# A nanobody against precorrin methylase

A proline, with its rigid ring of a side chain, marks the site considered here. It lies in a loop just past a short hydrophobic stretch of helix in a precorrin methylase from Falsigemmobacter.

The target, possibly a single domain of the enzyme: MRVVLGLGLREHADLAGFYDLTARLSAPQDCAIAVPEFRRHLPLIAVLRGLGRQLTLIPRTTLSGVPTMSQSARSLAAYGTGSVAEACALIACPGGVILQPARRSFDNRLTGALAQAPFDAPIINERPHP

The starting nanobody: EVQLVESGGGLVQPGGSLRLSCAASGFTFGLSYIAWFRQAPGKEREGVSGIRPAVGITYYADSVKGRFTISSDNAKNTVYLQMNSLRPEDTAVYYCARRPFRTRGGGGISGYTYWGKGTLVTVSS

Predicted structure:
């Protein structure tokens, strides 16, 4: 089974909030992380890359219409999905479903969700792209 | 209307190559997860390779790793399967299929709700 952590990030999100969030979600220690491409500039992204985490950047245009378990009115109005974190997780987890719906860090600067691919929908996360 | 049309099948000698194409229409291509399945005579349909074109994430069955390459041309709404070093065991009808997003249940092959008609690949000396 493959697990992907999808993140929604606000300004000043930091590593302390990230570890709080991953504990709340019971996220696997080295799971893949999916983040919105429009948040790639935030300092936490560089910190996570520096720790060796594999990050997938999710284009804003792919978020619209992705179904989610959480239904945020702000997220629907801004991005066309009920949760940026859940949408990012599903997009980066082909064949997957929501394992953990969106939860927030203690400081509300991060939102996270987990997606998991079922056993019989095999996933390989490292093949080269043409 | 959702359509998936496979092409590129044919007869090839062992060690040869073929490129299959899956032309998609009637849905948002980049958001889809599109996979190739194959079914040999007397066998169950099995997954071969898959791609989510919007983010370029790919999957390969162990039996084809290093020999097959999946790719997409998002401008043409087309997924390709480049099959190299073909073996008689690769002989099958190859199907292109699309799996919609789900938040819960419906995993496995039953989650692929749209299928092409298939294209026959025969690898024979």
């Amino acid at each position: 089974m493959r697990v992907v952590l999808g993140l929604g990030l606000r300004e000043h999100a930091d590593l302390a909030g990230f570890y709080d969030l991953t504990a709340r979600l019971s996220a696997p220690q080295d799971c893949a992380i999916a983040v919105p491409e429009f948040r790639r500039h935030l300092p936490l992204i560089a910190v996570l890359r520096g720790l060796g985490r594999q990050l997938t950047l999710i284009p804003r245009t792919t978020l619209s219409g992705v179904p989610t378990m959480s239904q945020s009115a702000r997220s629907l109005a801004a991005y066309g999905t009920g949760s940026v974190a859940e949408a990012c997780a599903l997009i980066a987890c082909p064949g997957g479903v929501i394992l953990q719906p969106a939860r927030r860090s203690f400081d509300n600067r991060l939102t996270g969700a987990l997606a998991q691919a079922p056993f019989d929908a095999p996933i390989i996360n490292e093949r080269p792209h043409p | 209307e959702v359509q998936l049309v496979e092409s590129g099948g044919g007869l090839v000698q062992p060690g040869g190559s073929l490129r299959l194409s899956c032309a998609a229409s009637g849905f948002t291509f980049g958001l889809s997860y599109i996979a190739w399945f194959r079914q040999a005579p007397g066998k169950e349909r099995e997954g071969v390779s898959g791609i989510r074109p919007a983010v370029g994430i790919t999957y390969y069955a162990d039996s084809v790793k290093g020999r097959f390459t999946i790719s997409s041309d998002n401008a043409k709404n087309t997924v390709y399967l480049q099959m190299n070093s073909l073996r008689p065991e690769d002989t099958a009808v190859y199907y292109c299929a699309r799996r919609p997003f789900r938040t819960r249940g419906g995993g496995g092959i039953s989650g692929y709700t749209y299928w092409g008609k298939g294209t026959l690949v025969t690898v024979s000396s």

All structures and outcomes below were predicted by computer, and none was measured. Numbering runs sequentially along each chain and follows no antibody scheme.

At the start, the binder's CDR1 and CDR2 met that proline, the target's Pro94, while CDR3 reached from Val66 to Ile98. Each design was built from, and compared with, the best one so far, called the working design.

## The Ile98 strand and the target's tail

The first design changed CDR3 threonine 103 to arginine. The threonine had nestled against the target's Pro67, Thr68, Met69 and Ile98, sharing a backbone hydrogen bond with Ile98. Predicted binding was much weaker, and no reliable pose emerged. A long, charged side chain probably fitted this largely nonpolar spot poorly.

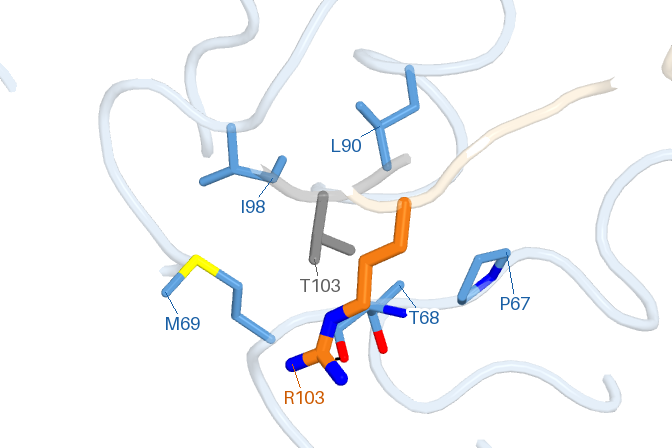
Threonine 103 to arginine near Pro67, Met69 and Ile98, with the old side chain gray, the new one orange and target residues blue. Only one of the repeated predictions is pictured each time, with dashes for its possible hydrogen bonds; the description keeps to bonds found in a majority of the models.

In CDR2, threonine 58 to glycine removed a side chain that only grazed the target's Ile124 and Asn125. Predicted binding weakened, and the pose became uncertain. Such faint contacts explain little, though glycine may have loosened the binder's own backbone.

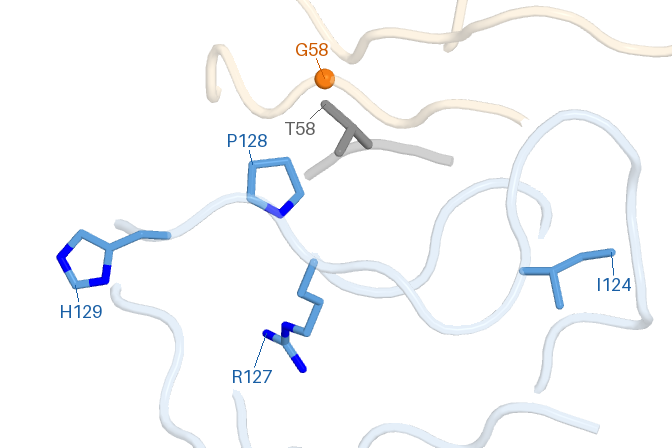
Threonine 58 to glycine, with the target's Ile124 and Arg127.

## Pro94 and the patch around Val66

CDR1 tyrosine 33 to threonine replaced a ring that rested on the target's Pro94. Predicted binding was stronger, and this became the working design. Thr33 only brushed Pro94 and Pro122, but the binder shifted. Its Tyr59 reached Pro94, Leu31 reached Ile91, and Arg52 added a hydrogen bond to the Leu90 backbone, while Arg99 lost its bond to Gly95 and Phe101 left Pro67. Removing the ring perhaps let neighboring residues settle closer.

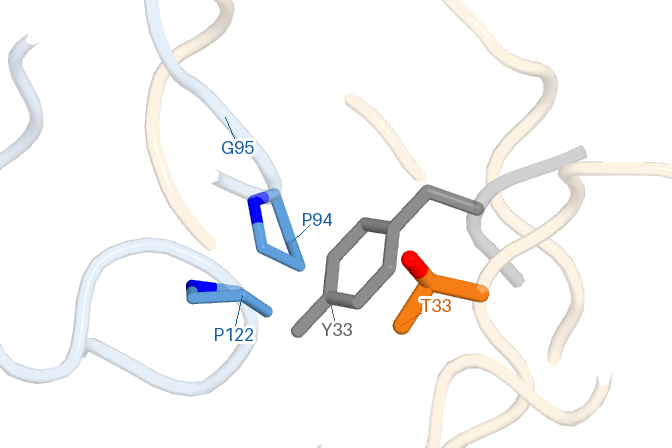
Tyrosine 33 to threonine, with the target's Pro94, Gly95 and Pro122.

Next came CDR3 phenylalanine 101 to threonine, where the ring had covered the target's Val66 and Leu90. Predicted binding fell sharply, leaving no dependable pose. Threonine was probably too small and polar for this hydrophobic patch.

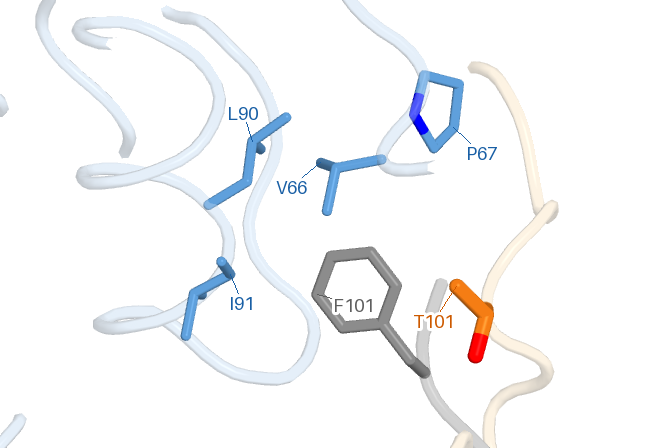
Phenylalanine 101 to threonine, with the target's Val66, Leu90 and Ile91.

## CDR3 along Gly95 and Glu126

One design combined arginine 99 to isoleucine, arginine 104 to tyrosine, glycine 105 to isoleucine and glycine 108 to tryptophan. The old residues had made only light contacts, among the target's Gly95 to Val97 and Ala121 to Glu126. The result was much weaker predicted binding and no settled pose. Added bulk may have crowded the loop, but no single mutation could be blamed.

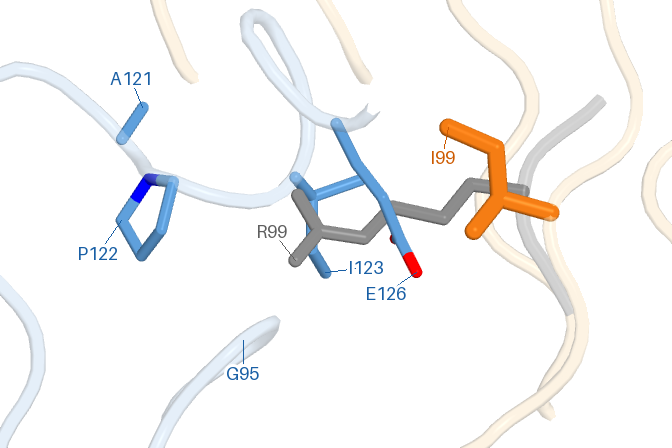
Arginine 99 to isoleucine, with the target's Gly95, Ala121 and Pro122.

Serine 110 to aspartate altered a hydrogen-bond partner of the target's Glu126. Predicted binding was far weaker, with the binder's placement unresolved. Aspartate likely traded that bond for repulsion between two negative charges.

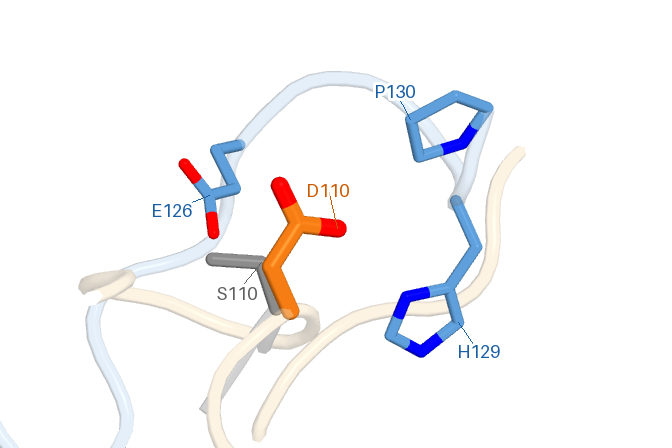
Serine 110 to aspartate, laid onto the earlier pose, with the target's Glu126 and His129.

Glycine 107 to leucine added a side chain where the binder had no steady target contact. Predicted binding dropped steeply, and no clear pose formed. Lost contacts could not explain this; the loop may have needed glycine's flexibility.

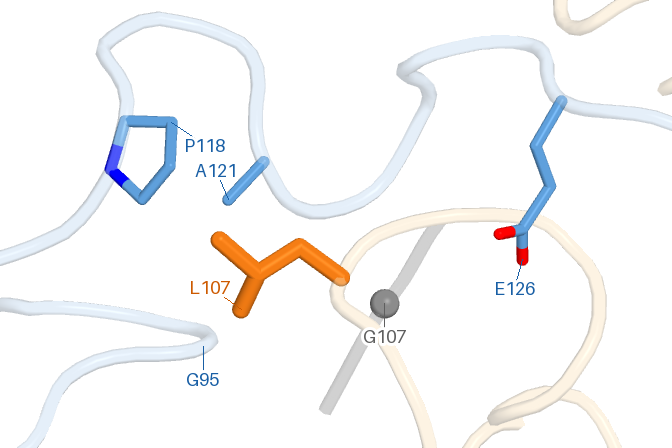
Glycine 107 to leucine, laid onto the earlier pose, with the target's Pro118, Ala121 and Glu126.

Arginine 99 to leucine, glycine 108 to leucine, isoleucine 109 to lysine and tyrosine 112 to tryptophan came together. Tyr112 had leaned on the target's Pro122 and hydrogen-bonded to its backbone, while the others merely skimmed the target. Predicted binding was much weaker, without a trustworthy pose. Losing the tyrosine's bond was one possible cause among several.

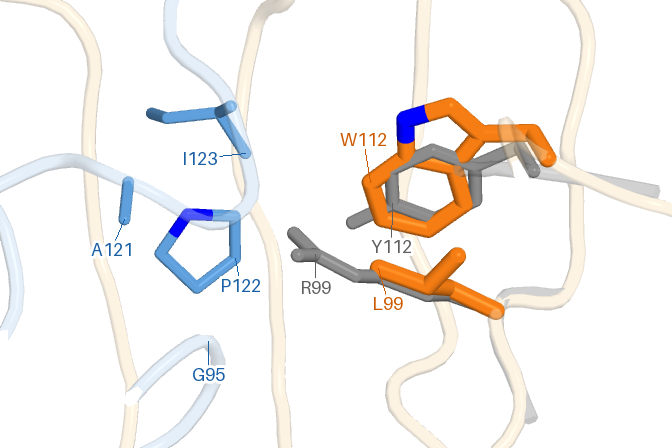
Tyrosine 112 to tryptophan and arginine 99 to leucine, laid onto the earlier pose, with the target's Gly95 and Pro122.

## The loops around Leu90 to Gly95

Another design joined threonine 33 to valine, isoleucine 57 to valine, threonine 103 to methionine and glycine 105 to isoleucine. Ile57 had lain against the target's Ala92 and Pro94, and Thr103 against Pro67 and Leu90; the other two made glancing contacts. Predicted binding weakened greatly, and the pose was unreliable. Lost hydroxyls or altered shapes could have been responsible.

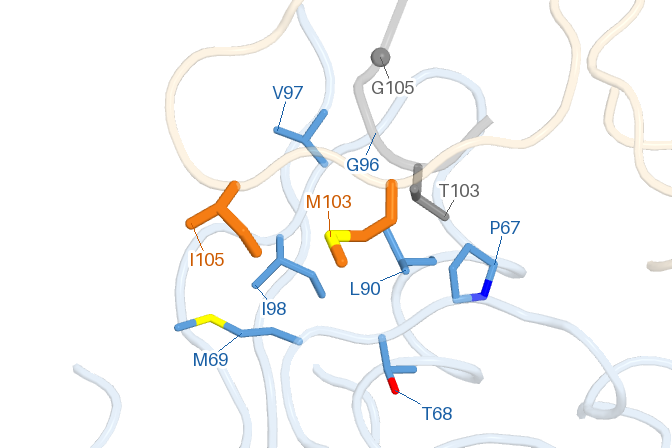
Threonine 103 to methionine and glycine 105 to isoleucine, with the target's Pro67, Leu90 and Val97.

Glycine 107 to valine revisited the CDR3 position that lacked a steady partner. Much weaker predicted binding followed, with no firm pose. Since valine fared like leucine, the loop probably needed glycine's small size or backbone freedom.

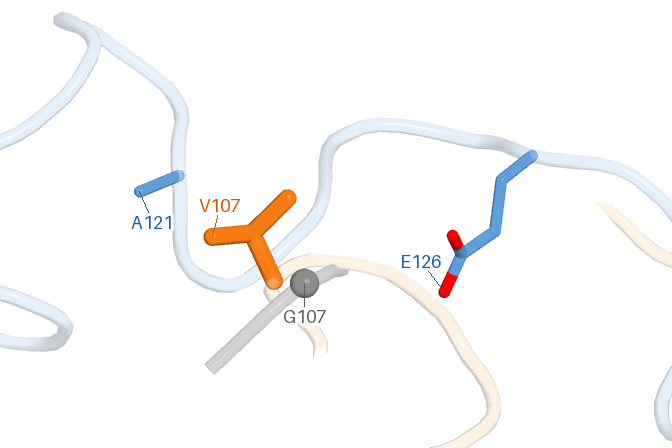
Glycine 107 to valine, laid onto the earlier pose, with the target's Ala121 and Glu126.

Arginine 52 to histidine was combined with valine 55 to threonine, serine 110 to threonine and tyrosine 112 to arginine. Arg52 had hydrogen-bonded to the target's backbone at Leu90 and Ile91, Val55 had touched Ile91, and Ser110 and Tyr112 had bonded to Glu126 and Pro122. Predicted binding was far weaker, and no convincing pose remained. Disturbing several contacts at once may have been too much.

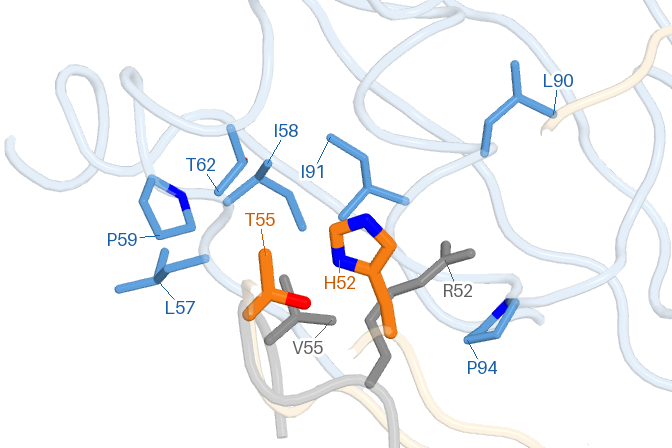
Arginine 52 to histidine and valine 55 to threonine, with the target's Leu90, Ile91 and Pro94.

The next design carried alanine 35 to valine, isoleucine 57 to phenylalanine, arginine 99 to threonine and serine 110 to phenylalanine. Ile57 had met the target's Ala92 and Pro94, Ser110 had bonded to Glu126, and the others had made marginal contacts. Predicted binding declined heavily, with the pose in doubt. Either new ring might have been too bulky.

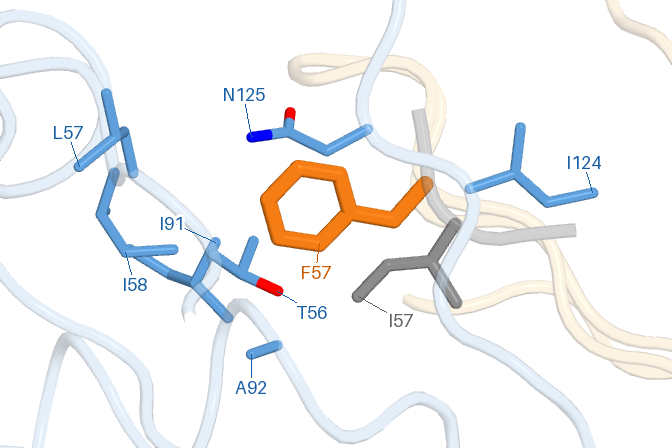
Isoleucine 57 to phenylalanine, with the target's Thr56, Ile91 and Ala92.

Arginine 52 to serine came with arginine 99 to isoleucine, phenylalanine 101 to leucine and glycine 106 to valine. Arg52 had bonded to the target's Leu90 and Ile91, Phe101 had covered Val66 and Leu90, Arg99 had grazed Gly95, and Gly106 had no steady partner. Predicted binding strengthened, making this the working design.

In the shifted pose, Ser52 kept the bond to the Ile91 backbone and Leu101 lay against Val66 and Ile91. Ile99 and Val106 brushed Gly95 and Pro118, respectively. The binder's Leu31 moved to Gly65 and Val66, its Thr33 pressed onto Pro94, and its Asp62 no longer sat near the target's like-charged Asp120. Better fit and less repulsion may both have helped, but no mutation could be credited alone.

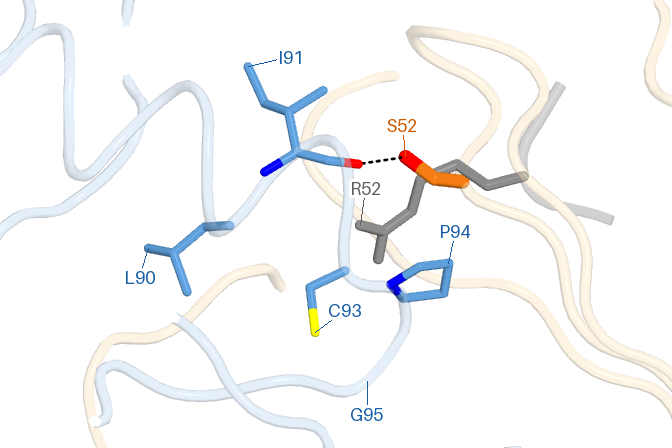
Arginine 52 to serine, with the target's Leu90, Ile91 and Pro94.

## Pro94, Val66 and Ala92 from the binder's side

CDR2 tyrosine 59 to isoleucine replaced a ring spanning the target's Pro94 and Pro122. Predicted binding was stronger, and the mutation joined the working design. The pose shifted, with Ile59 touching Pro94 but not Pro122, and the binder's Ser52 leaving Pro94. Contacts alone did not explain the gain, though a compact hydrophobic side chain may have suited the proline better.

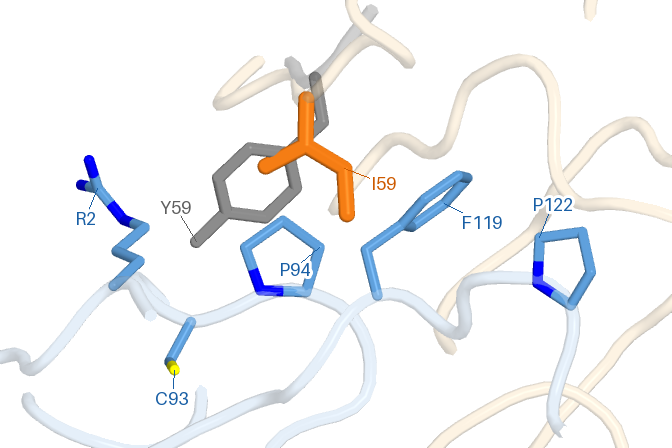
Tyrosine 59 to isoleucine, with the target's Pro94 and Pro122.

Leucine 101 to threonine shortened the side chain lying on the target's Val66 and Ile91. Predicted binding became much weaker. The binder moved, and Thr101 rested against Leu90 instead. As with the earlier loss of phenylalanine, threonine apparently offered too little hydrophobic surface.

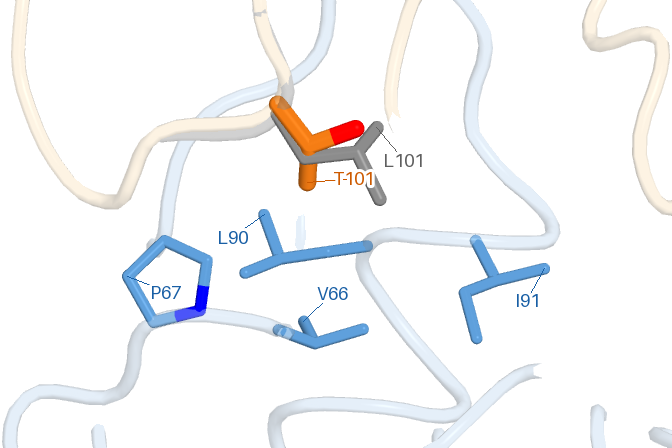
Leucine 101 to threonine, with the target's Val66, Leu90 and Ile91.

Threonine 33 to isoleucine changed a residue that by now fitted against the target's Pro94 and Gly95 and hydrogen-bonded to the Gly95 backbone. Predicted binding was far weaker, with no credible pose. The position likely favored a small side chain with a hydroxyl, consistent with the earlier tyrosine and valine results.

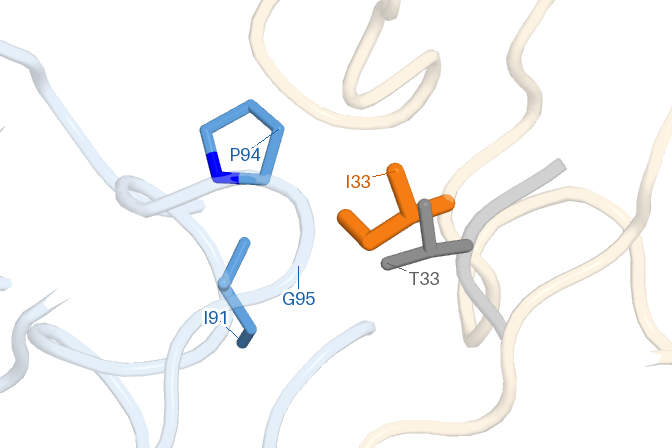
Threonine 33 to isoleucine, with the target's Pro94 and Gly95.

Isoleucine 51 to tyrosine, isoleucine 57 to tryptophan, arginine 104 to asparagine and glycine 107 to arginine were made together. Ile57 had contacted the target's Thr56, Ala92 and Pro94, and Arg104 had lain along Met69; the others made slight contacts. Predicted binding weakened markedly, and the pose was indeterminate. Losing Gly107 may have sufficed, although the new rings could also have crowded CDR2.

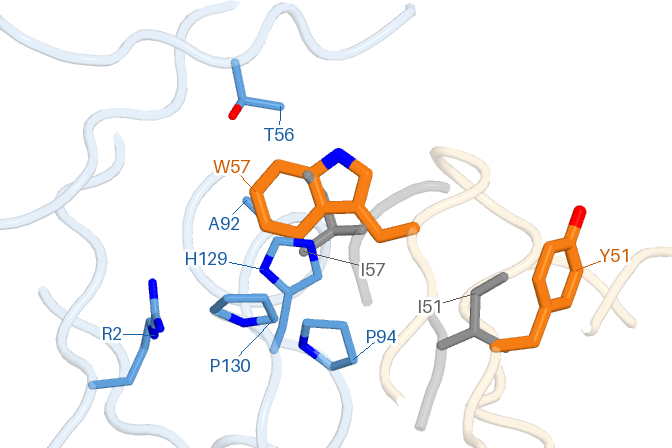
Isoleucine 57 to tryptophan and isoleucine 51 to tyrosine, with the target's Thr56, Ala92 and Pro94.

## What the target wants

The best design carried Thr33, Ser52, Ile59, Ile99, Leu101 and Val106. Its predicted binding was much stronger than the starting nanobody's, and its interface was modelled with confidence.

Its sequence: EVQLVESGGGLVQPGGSLRLSCAASGFTFGLSTIAWFRQAPGKEREGVSGISPAVGITIYADSVKGRFTISSDNAKNTVYLQMNSLRPEDTAVYYCARIPLRTRGVGGISGYTYWGKGTLVTVSS

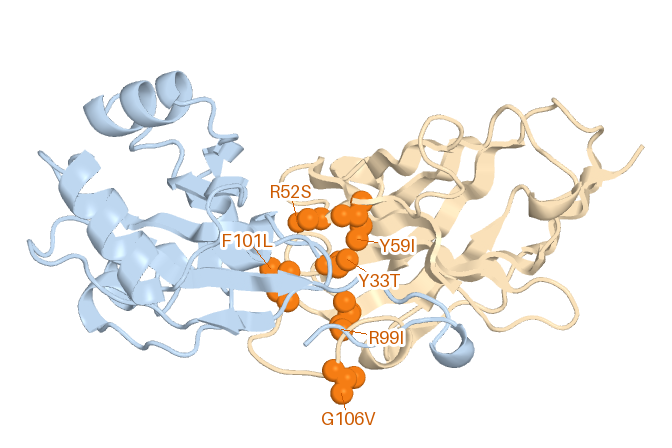
The whole complex, with the target pale blue, the binder pale orange and side chains that differ from the start as orange spheres.

The predictions favored compact side chains around the target's Pro94: threonine at binder position 33, bonding to the Gly95 backbone, and isoleucines at 57 and 59. The target's Val66 and Ile91 called for hydrophobic cover, supplied by the binder's Leu31, Val55 and especially a sizable nonpolar residue at 101. Binder Ser52, Arg102 and Thr103 added hydrogen bonds to the target's backbone at Ile91, Gly95 and Ile98, respectively.

The predictions disfavored tyrosine or isoleucine at binder position 33, threonine at 101, arginine at 103 and an acid at 110, near the target's Glu126. They also favored keeping the binder's Thr58 and Gly107, which mattered despite hardly touching the target.